The target is the IDEAL domain-containing protein from Bacillaceae.

Target sequence: MTVNHGGSLGMNYFLSYINLILVSRNCSLKQARDLTMELFFKNNIDQYGKETYERFMEAYRELEQKEV

Starting minibinder: MLRALREFFRNALRYIEEDRPIPPEDLEEIRRVERRIIREVVRELAGRVGPEEAERIRRLGERGLRRIERAYRRYARAAAQ

Computed backbone of the complex, before any changes:
Amino acid sequence: MTVNHGGSLGMNYFLSYINLILVSRNCSLKQARDLTMELFFKNNIDQYGKETYERFMEAYRELEQKEV
Amino acid sequence: MLRALREFFRNALRYIEEDRPIPPEDLEEIRRVERRIIREVVRELAGRVGPEEAERIRRLGERGLRRIERAYRRYARAAAQ
Repeated sequence: MTVNHGGSLGMNYFLSYINLILVSRNCSLKQARDLTMELFFKNNIDQYGKETYERFMEAYRELEQKEV
Repeated sequence: MLRALREFFRNALRYIEEDRPIPPEDLEEIRRVERRIIREVVRELAGRVGPEEAERIRRLGERGLRRIERAYRRYARAAAQ
């Protein structure tokens, strides 16, 4: 059995993660982004690899579009 | 509120169960961050509702965290093979 080489967290993970912060806190989407950068990524876009950060940013941008 | 928590646990488990290998040191740190954040979220959500709903939120949170931890342990064992 081959191992999947996609070793990163995906967009849906971060969509639900960010939404969870939004519903549990009285904060803006930008505040949720900043909190995630500080706590999850330790202010380092390479903390868990470039792909994981890219999936996080895709999730953030999708939520940003829905705020319009 | 329960919907958001259920959705997060679903997505967290889906990534682990889809055989997406995450480096072991990253996995340990992600688990620590998830545990911390989820406990804070559960506390905040439970404080907004009556006692019956608060109980359901706490139980969902604890069950979800245990499922994630079990899945992470299975993943870590497989990656160490």

Every structure and every change in binding described here is a prediction, not a measurement.

## Trial 1: Ala12 and Arg48

What does A12D/R48A do to the starting design? The calculation strongly disfavors it, and no reliable complex emerges. In binder helix 1, Ala12 rests against target Tyr13, while Arg48 in helix 2 hydrogen-bonds to the backbone of target Val23 and Ser24. Aspartate may crowd a charge against the ring, and alanine cannot make those side-chain bonds.

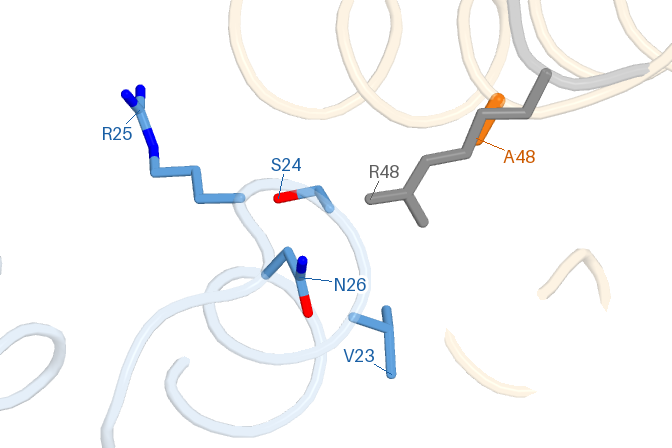
R48A near target Val23, Ser24 and Arg25, with the old side chain gray, the new one orange and target residues blue. Throughout, dashed lines are the polar contacts of just the one model drawn; the description keeps to bonds found in a majority of the models.

## Trial 2: Asp26 and Ile30

How does D26H/I30V, in helix 2, compare? Predicted affinity is about the same, so the starting design stays. His26 keeps the aspartate's contact with target Tyr48 and adds a hydrogen bond to the Gln47 backbone. The shorter Val30 holds target Phe40 and Tyr48 but loses Leu9, which binder Asp19 now meets. Gains and losses may cancel.

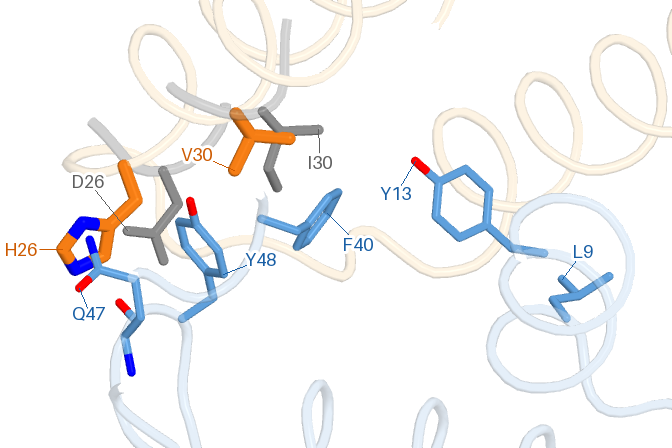
D26H/I30V beside target Leu9, Phe40, Gln47 and Tyr48.

## Trial 3: Ala12, Asp26 and Glu34

What comes of A12W/D26E/E34D? It ranks far lower, with its placement uncertain. Tryptophan may be too bulky where Ala12 meets target Tyr13, and Asp34 may be too short to keep Glu34's hydrogen bond to that tyrosine. Lengthening Asp26 beside target Tyr48 looks milder, but the effects cannot be separated.

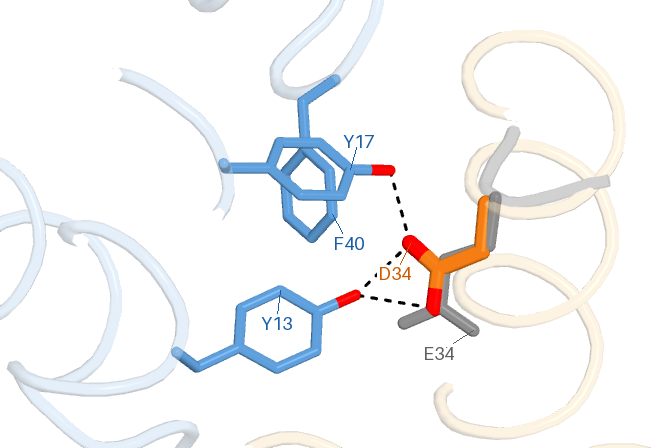
E34D with target Tyr13, Tyr17 and Phe40.

## Trial 4: Phe8, Val33 and Leu45

How does F8D/V33W/L45S fare? It is predicted to impair binding severely, leaving no dependable pose. Binder Phe8 lies against target Tyr13, Ser16, Tyr17 and Leu20, a largely hydrophobic surface ill suited to aspartate. Serine also removes most of the side chain with which Leu45 covers target Val23 and Ser24, and tryptophan may overfill Val33's place against target Phe40.

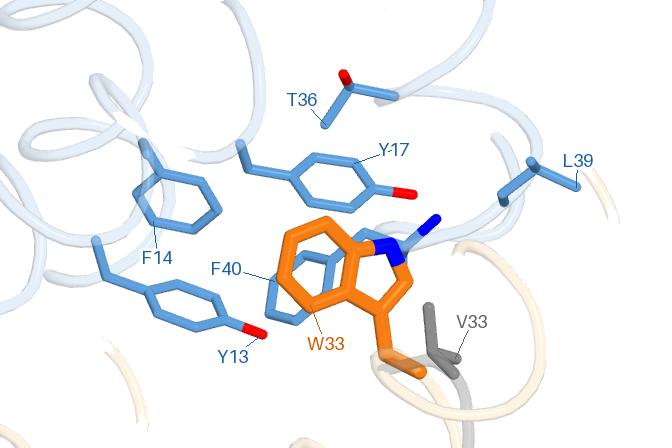
V33W among target Tyr13, Tyr17, Leu39 and Phe40.

## Trial 5: Ala4, Leu5 and Phe8

What happens with A4N/L5K/F8M, early in helix 1? Predicted affinity is much lower, and the binder cannot be placed with confidence. Ala4 only grazes the target, but Leu5 and Phe8 both cover target Leu20. Lysine brings a charge to that greasy spot, and methionine, though hydrophobic, lacks a ring to set against the target's tyrosines. Either could contribute.

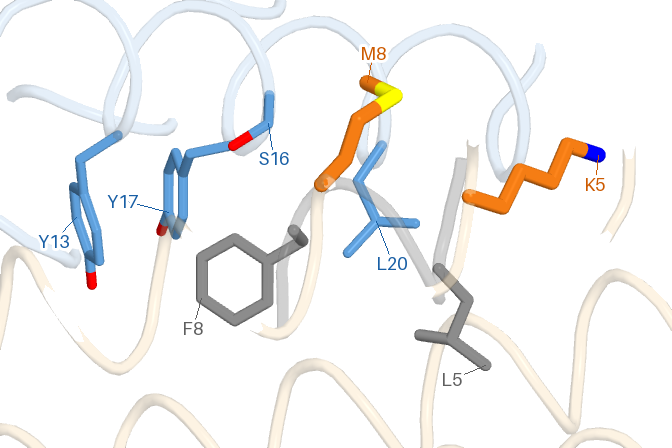
F8M and L5K, laid onto the earlier design's pose, by target Tyr13, Tyr17 and Leu20.

## Trial 6: Asn11, Glu34 and Ile38

Where does N11L/E34Y/I38W rank? Far lower, and without a trustworthy complex. Binder Asn11 hydrogen-bonds to target Ser16 and the Asn12 backbone, which leucine's side chain cannot do. In helix 2, large rings replace Glu34, the partner of target Tyr13, and Ile38, which skims target Leu20. Lost polar bonds and crowding are both plausible causes.

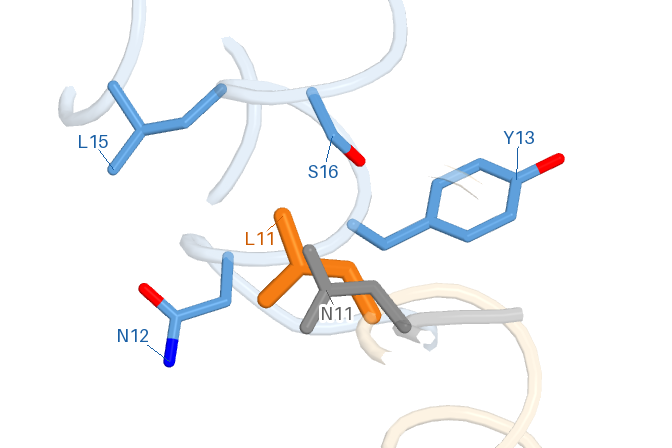
N11L, laid onto the earlier design's pose, near target Asn12, Tyr13 and Ser16.

## Trial 7: Arg14, Pro21 and Glu34

What is the effect of R14E/P21L/E34M? It is predicted to be harmful. Met34 still touches target Tyr13 but gives up the hydrogen bond, a likely cost, and binder Glu29 slips off target Tyr48. Position 14 in helix 1 and position 21 in the loop make only glancing contacts before and after, though losing proline could loosen the loop.

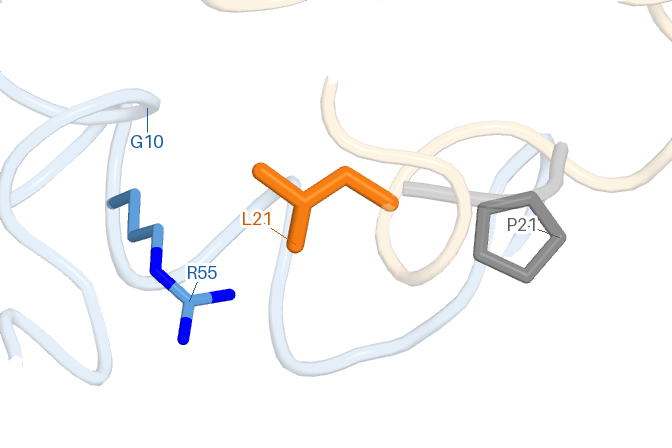
P21L with target Gly10 and Arg55, the old binder laid onto the new pose.

## Trial 8: Pro21 and Glu29

How does the calculation treat P21S/E29M? It disfavors the pair. Binder Glu29 forms a salt bridge with target Lys42, whereas the uncharged Met29 leaves the lysine and lies against Gln47 and Tyr48. Ser21 has no lasting target contact. The cost could come from the missing bridge, a more flexible loop, or both.

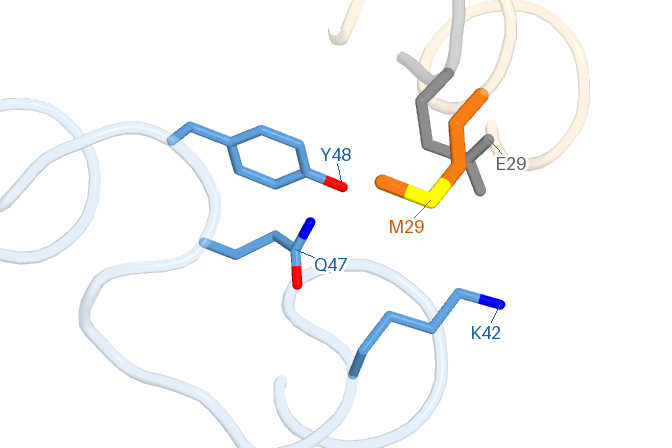
E29M beside target Lys42, Gln47 and Tyr48.

## Trial 9: Leu5, Glu29 and Ile30

What follows from L5M/E29K/I30D? Predicted affinity is far lower, and no convincing pose is found. Lys29 would face target Lys42 with a like charge, and Asp30 puts an acid where isoleucine nestles among target Leu9, Phe40 and Tyr48. Both look more disruptive than methionine replacing Leu5 against target Leu20.

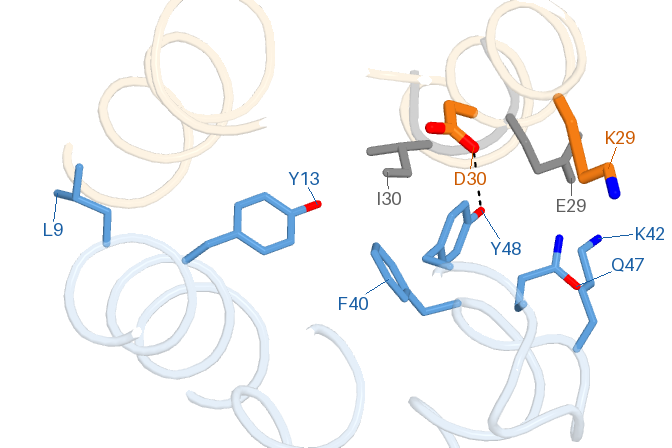
I30D and E29K near target Leu9, Phe40, Lys42 and Tyr48.

## Trial 10: Tyr15, Val33 and Ile37

What does Y15F/V33S/I37F do? It is predicted to improve binding greatly and becomes the best design so far. Where binder Ile37 reached only target Tyr17, Phe37 spans Tyr17, Leu20 and Ile21. The smaller Ser33 leaves target Phe40, and Phe15 keeps target Tyr13 while trading Leu9 for Gly10. The broader hydrophobic contact at 37 is an appealing explanation, but the swaps share the credit.

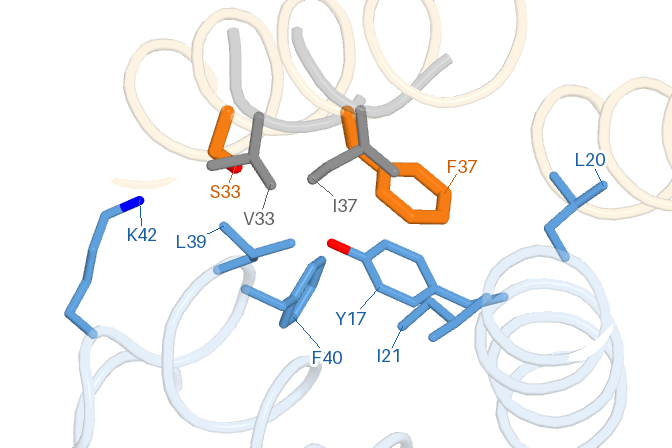
I37F and V33S with target Tyr17, Leu20, Ile21 and Phe40.

## Trial 11: Ala12, Phe37 and Glu40

How does A12L/F37A/E40L fare on this new background? The calculation strongly disfavors it and settles on no clear complex. Alanine strips away the ring covering target Tyr17, Leu20 and Ile21, while Leu12 adds bulk beside target Tyr13. Binder Glu40 has no steady partner in the best design so far, making its replacement a less obvious suspect.

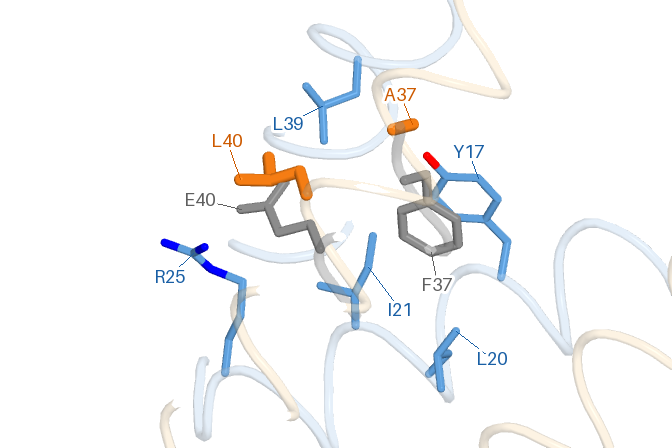
F37A and E40L near target Tyr17, Leu20, Ile21 and Arg25.

## Trial 12: Leu5, Asn11 and Glu44

What about L5Y/N11E/E44Q? It ranks lower. Glu11 stays against target Asn12 and Ser16 but loses asparagine's hydrogen bonds, perhaps because a carboxylate cannot donate them. Tyr5 still meets target Leu20, and Gln44 touches target Arg25 as well as Ser24, while binder Leu45 loses target Val23.

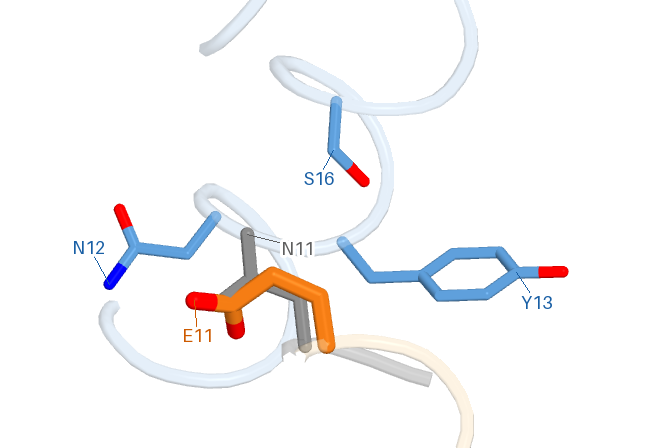
N11E with target Asn12, Tyr13 and Ser16.

## Trial 13: Glu7, Arg20 and Glu29

What changes with E7G/R20P/E29T? The set is predicted to be harmless but no real gain, so it is not kept. Position 7 only brushes target Ser16, and loop position 20 stays clear of the target. Thr29 trades the salt bridge with target Lys42 for contact with Tyr48. The bridge thus seems dispensable here, so its loss may not alone explain trial 8.

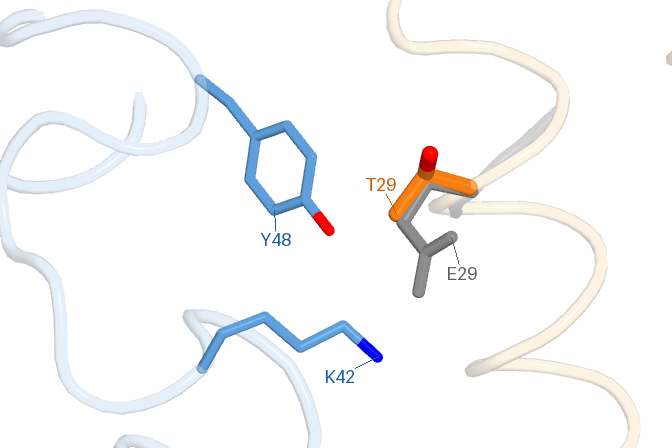
E29T beside target Lys42 and Tyr48.

## Trial 14: Phe8, Phe15 and Phe37

How does F8Y/F15Y/F37I compare? It is predicted to impair binding sharply, despite new hydrogen bonds from binder Tyr8 to target Tyr13 and from binder Ser33 to the target's Leu39 backbone. Tyr15 loses target Tyr13, and Ile37 gives up target Leu20 and Ile21, touching Tyr17 and Leu39. Undoing these two swaps from trial 10 probably costs hydrophobic contact, though burying Tyr8's hydroxyl could also hurt.

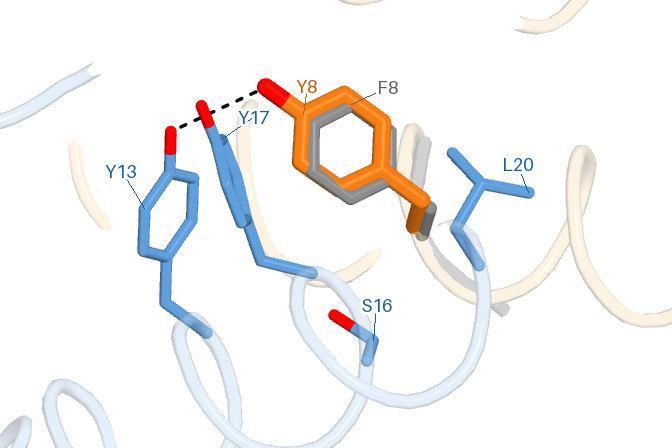
F8Y among target Tyr13, Ser16, Tyr17 and Leu20.

## Trial 15: Asp26 and Leu45

What does D26Y/L45I bring to helix 2? Predicted affinity is lower. Tyr26 touches target Gln47 as well as Tyr48, but Ile45 keeps only target Ser24 and loses Val23. Isoleucine branches closer to the backbone than leucine, so it may fit this patch less well, although the tyrosine could share the blame.

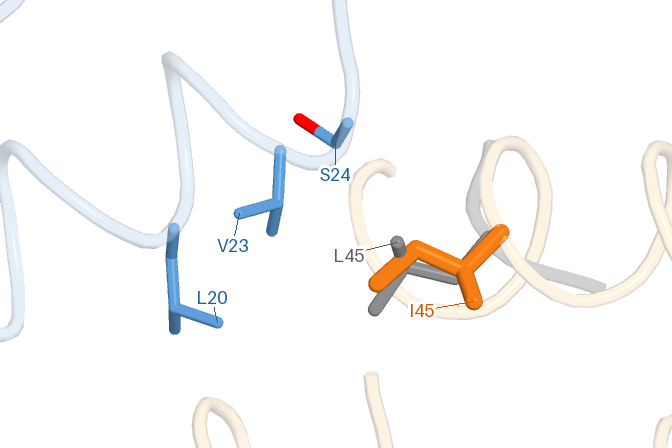
L45I with target Leu20, Val23 and Ser24.

## Trial 16: Glu17, Val41 and Glu44

Where does E17R/V41A/E44R rank? Higher, making it the best design so far. Ala41 keeps valine's contact with target Leu20 using less bulk, and position 17 stays away from the target. Arg44 lies along target Ser24 and now Arg25, despite their shared positive charge in the latter case. A closer fit is possible, but the contacts do not clearly explain the gain.

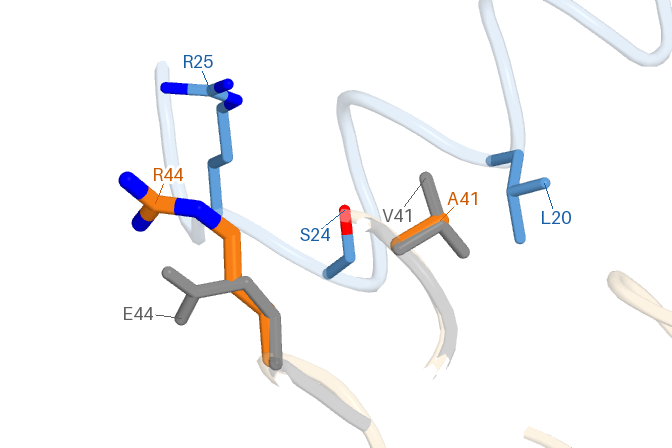
E44R and V41A near target Leu20, Ser24 and Arg25.

## Trial 17: Phe9 and Asp19

What is the effect of F9L/D19S? It is predicted to be helpful and is carried forward. Position 9 in helix 1 has no steady target contact either way, and Ser19 in the loop just grazes target Ser8. The effect may be indirect: binder Phe15 gains target Ser8 and Leu9, and binder Ala4 gains target Val23, while binder Ala12 and Glu18 lose contact with target Tyr13 and Leu9, respectively.

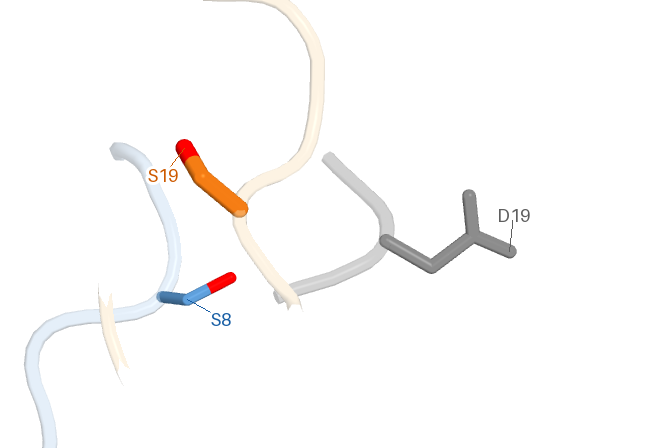
D19S beside target Ser8, the old binder laid onto the new pose.

## The resulting design

The best design overall carries F9L/Y15F/E17R/D19S/V33S/I37F/V41A/E44R. It ranks far higher than the start, with a confidently modelled interface.

Final sequence: MLRALREFLRNALRFIRESRPIPPEDLEEIRRSERRFIREAVRRLAGRVGPEEAERIRRLGERGLRRIERAYRRYARAAAQ

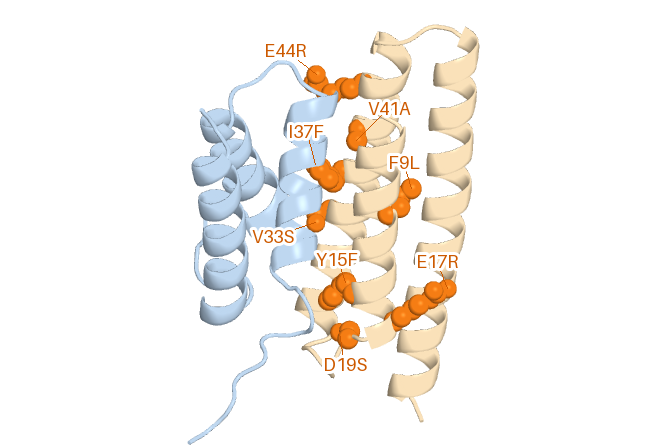
The final complex, with the target pale blue, the binder pale orange and side chains that differ from the start as orange spheres.

## What this target wants

The predictions favor hydrophobic cover for the target helix bearing Tyr13, Tyr17, Leu20 and Ile21. Binder Phe8 and Phe37 supply broad rings, supported by Leu5 and a small Ala41 at target Leu20 and by Phe15 at target Leu9 and Tyr13. Binder Leu45 suits target Val23 and Ser24, and isoleucine or valine at 30 suits target Phe40 and Tyr48.

Around this core, the favored designs keep hydrogen bonds from binder Asn11 to target Asn12 and Ser16, from Glu34 to target Tyr13, and from Arg48 to the target's Val23 backbone. The salt bridge from binder Glu29 to target Lys42 appears more negotiable.

The calculations argue against charges at binder positions 5, 8 and 30, lysine at 29, anything larger than alanine at 12, a smaller side chain at 37, and trading hydrophobic contact for extra hydrogen bonds. Because every trial combined swaps, each of these preferences remains an inference.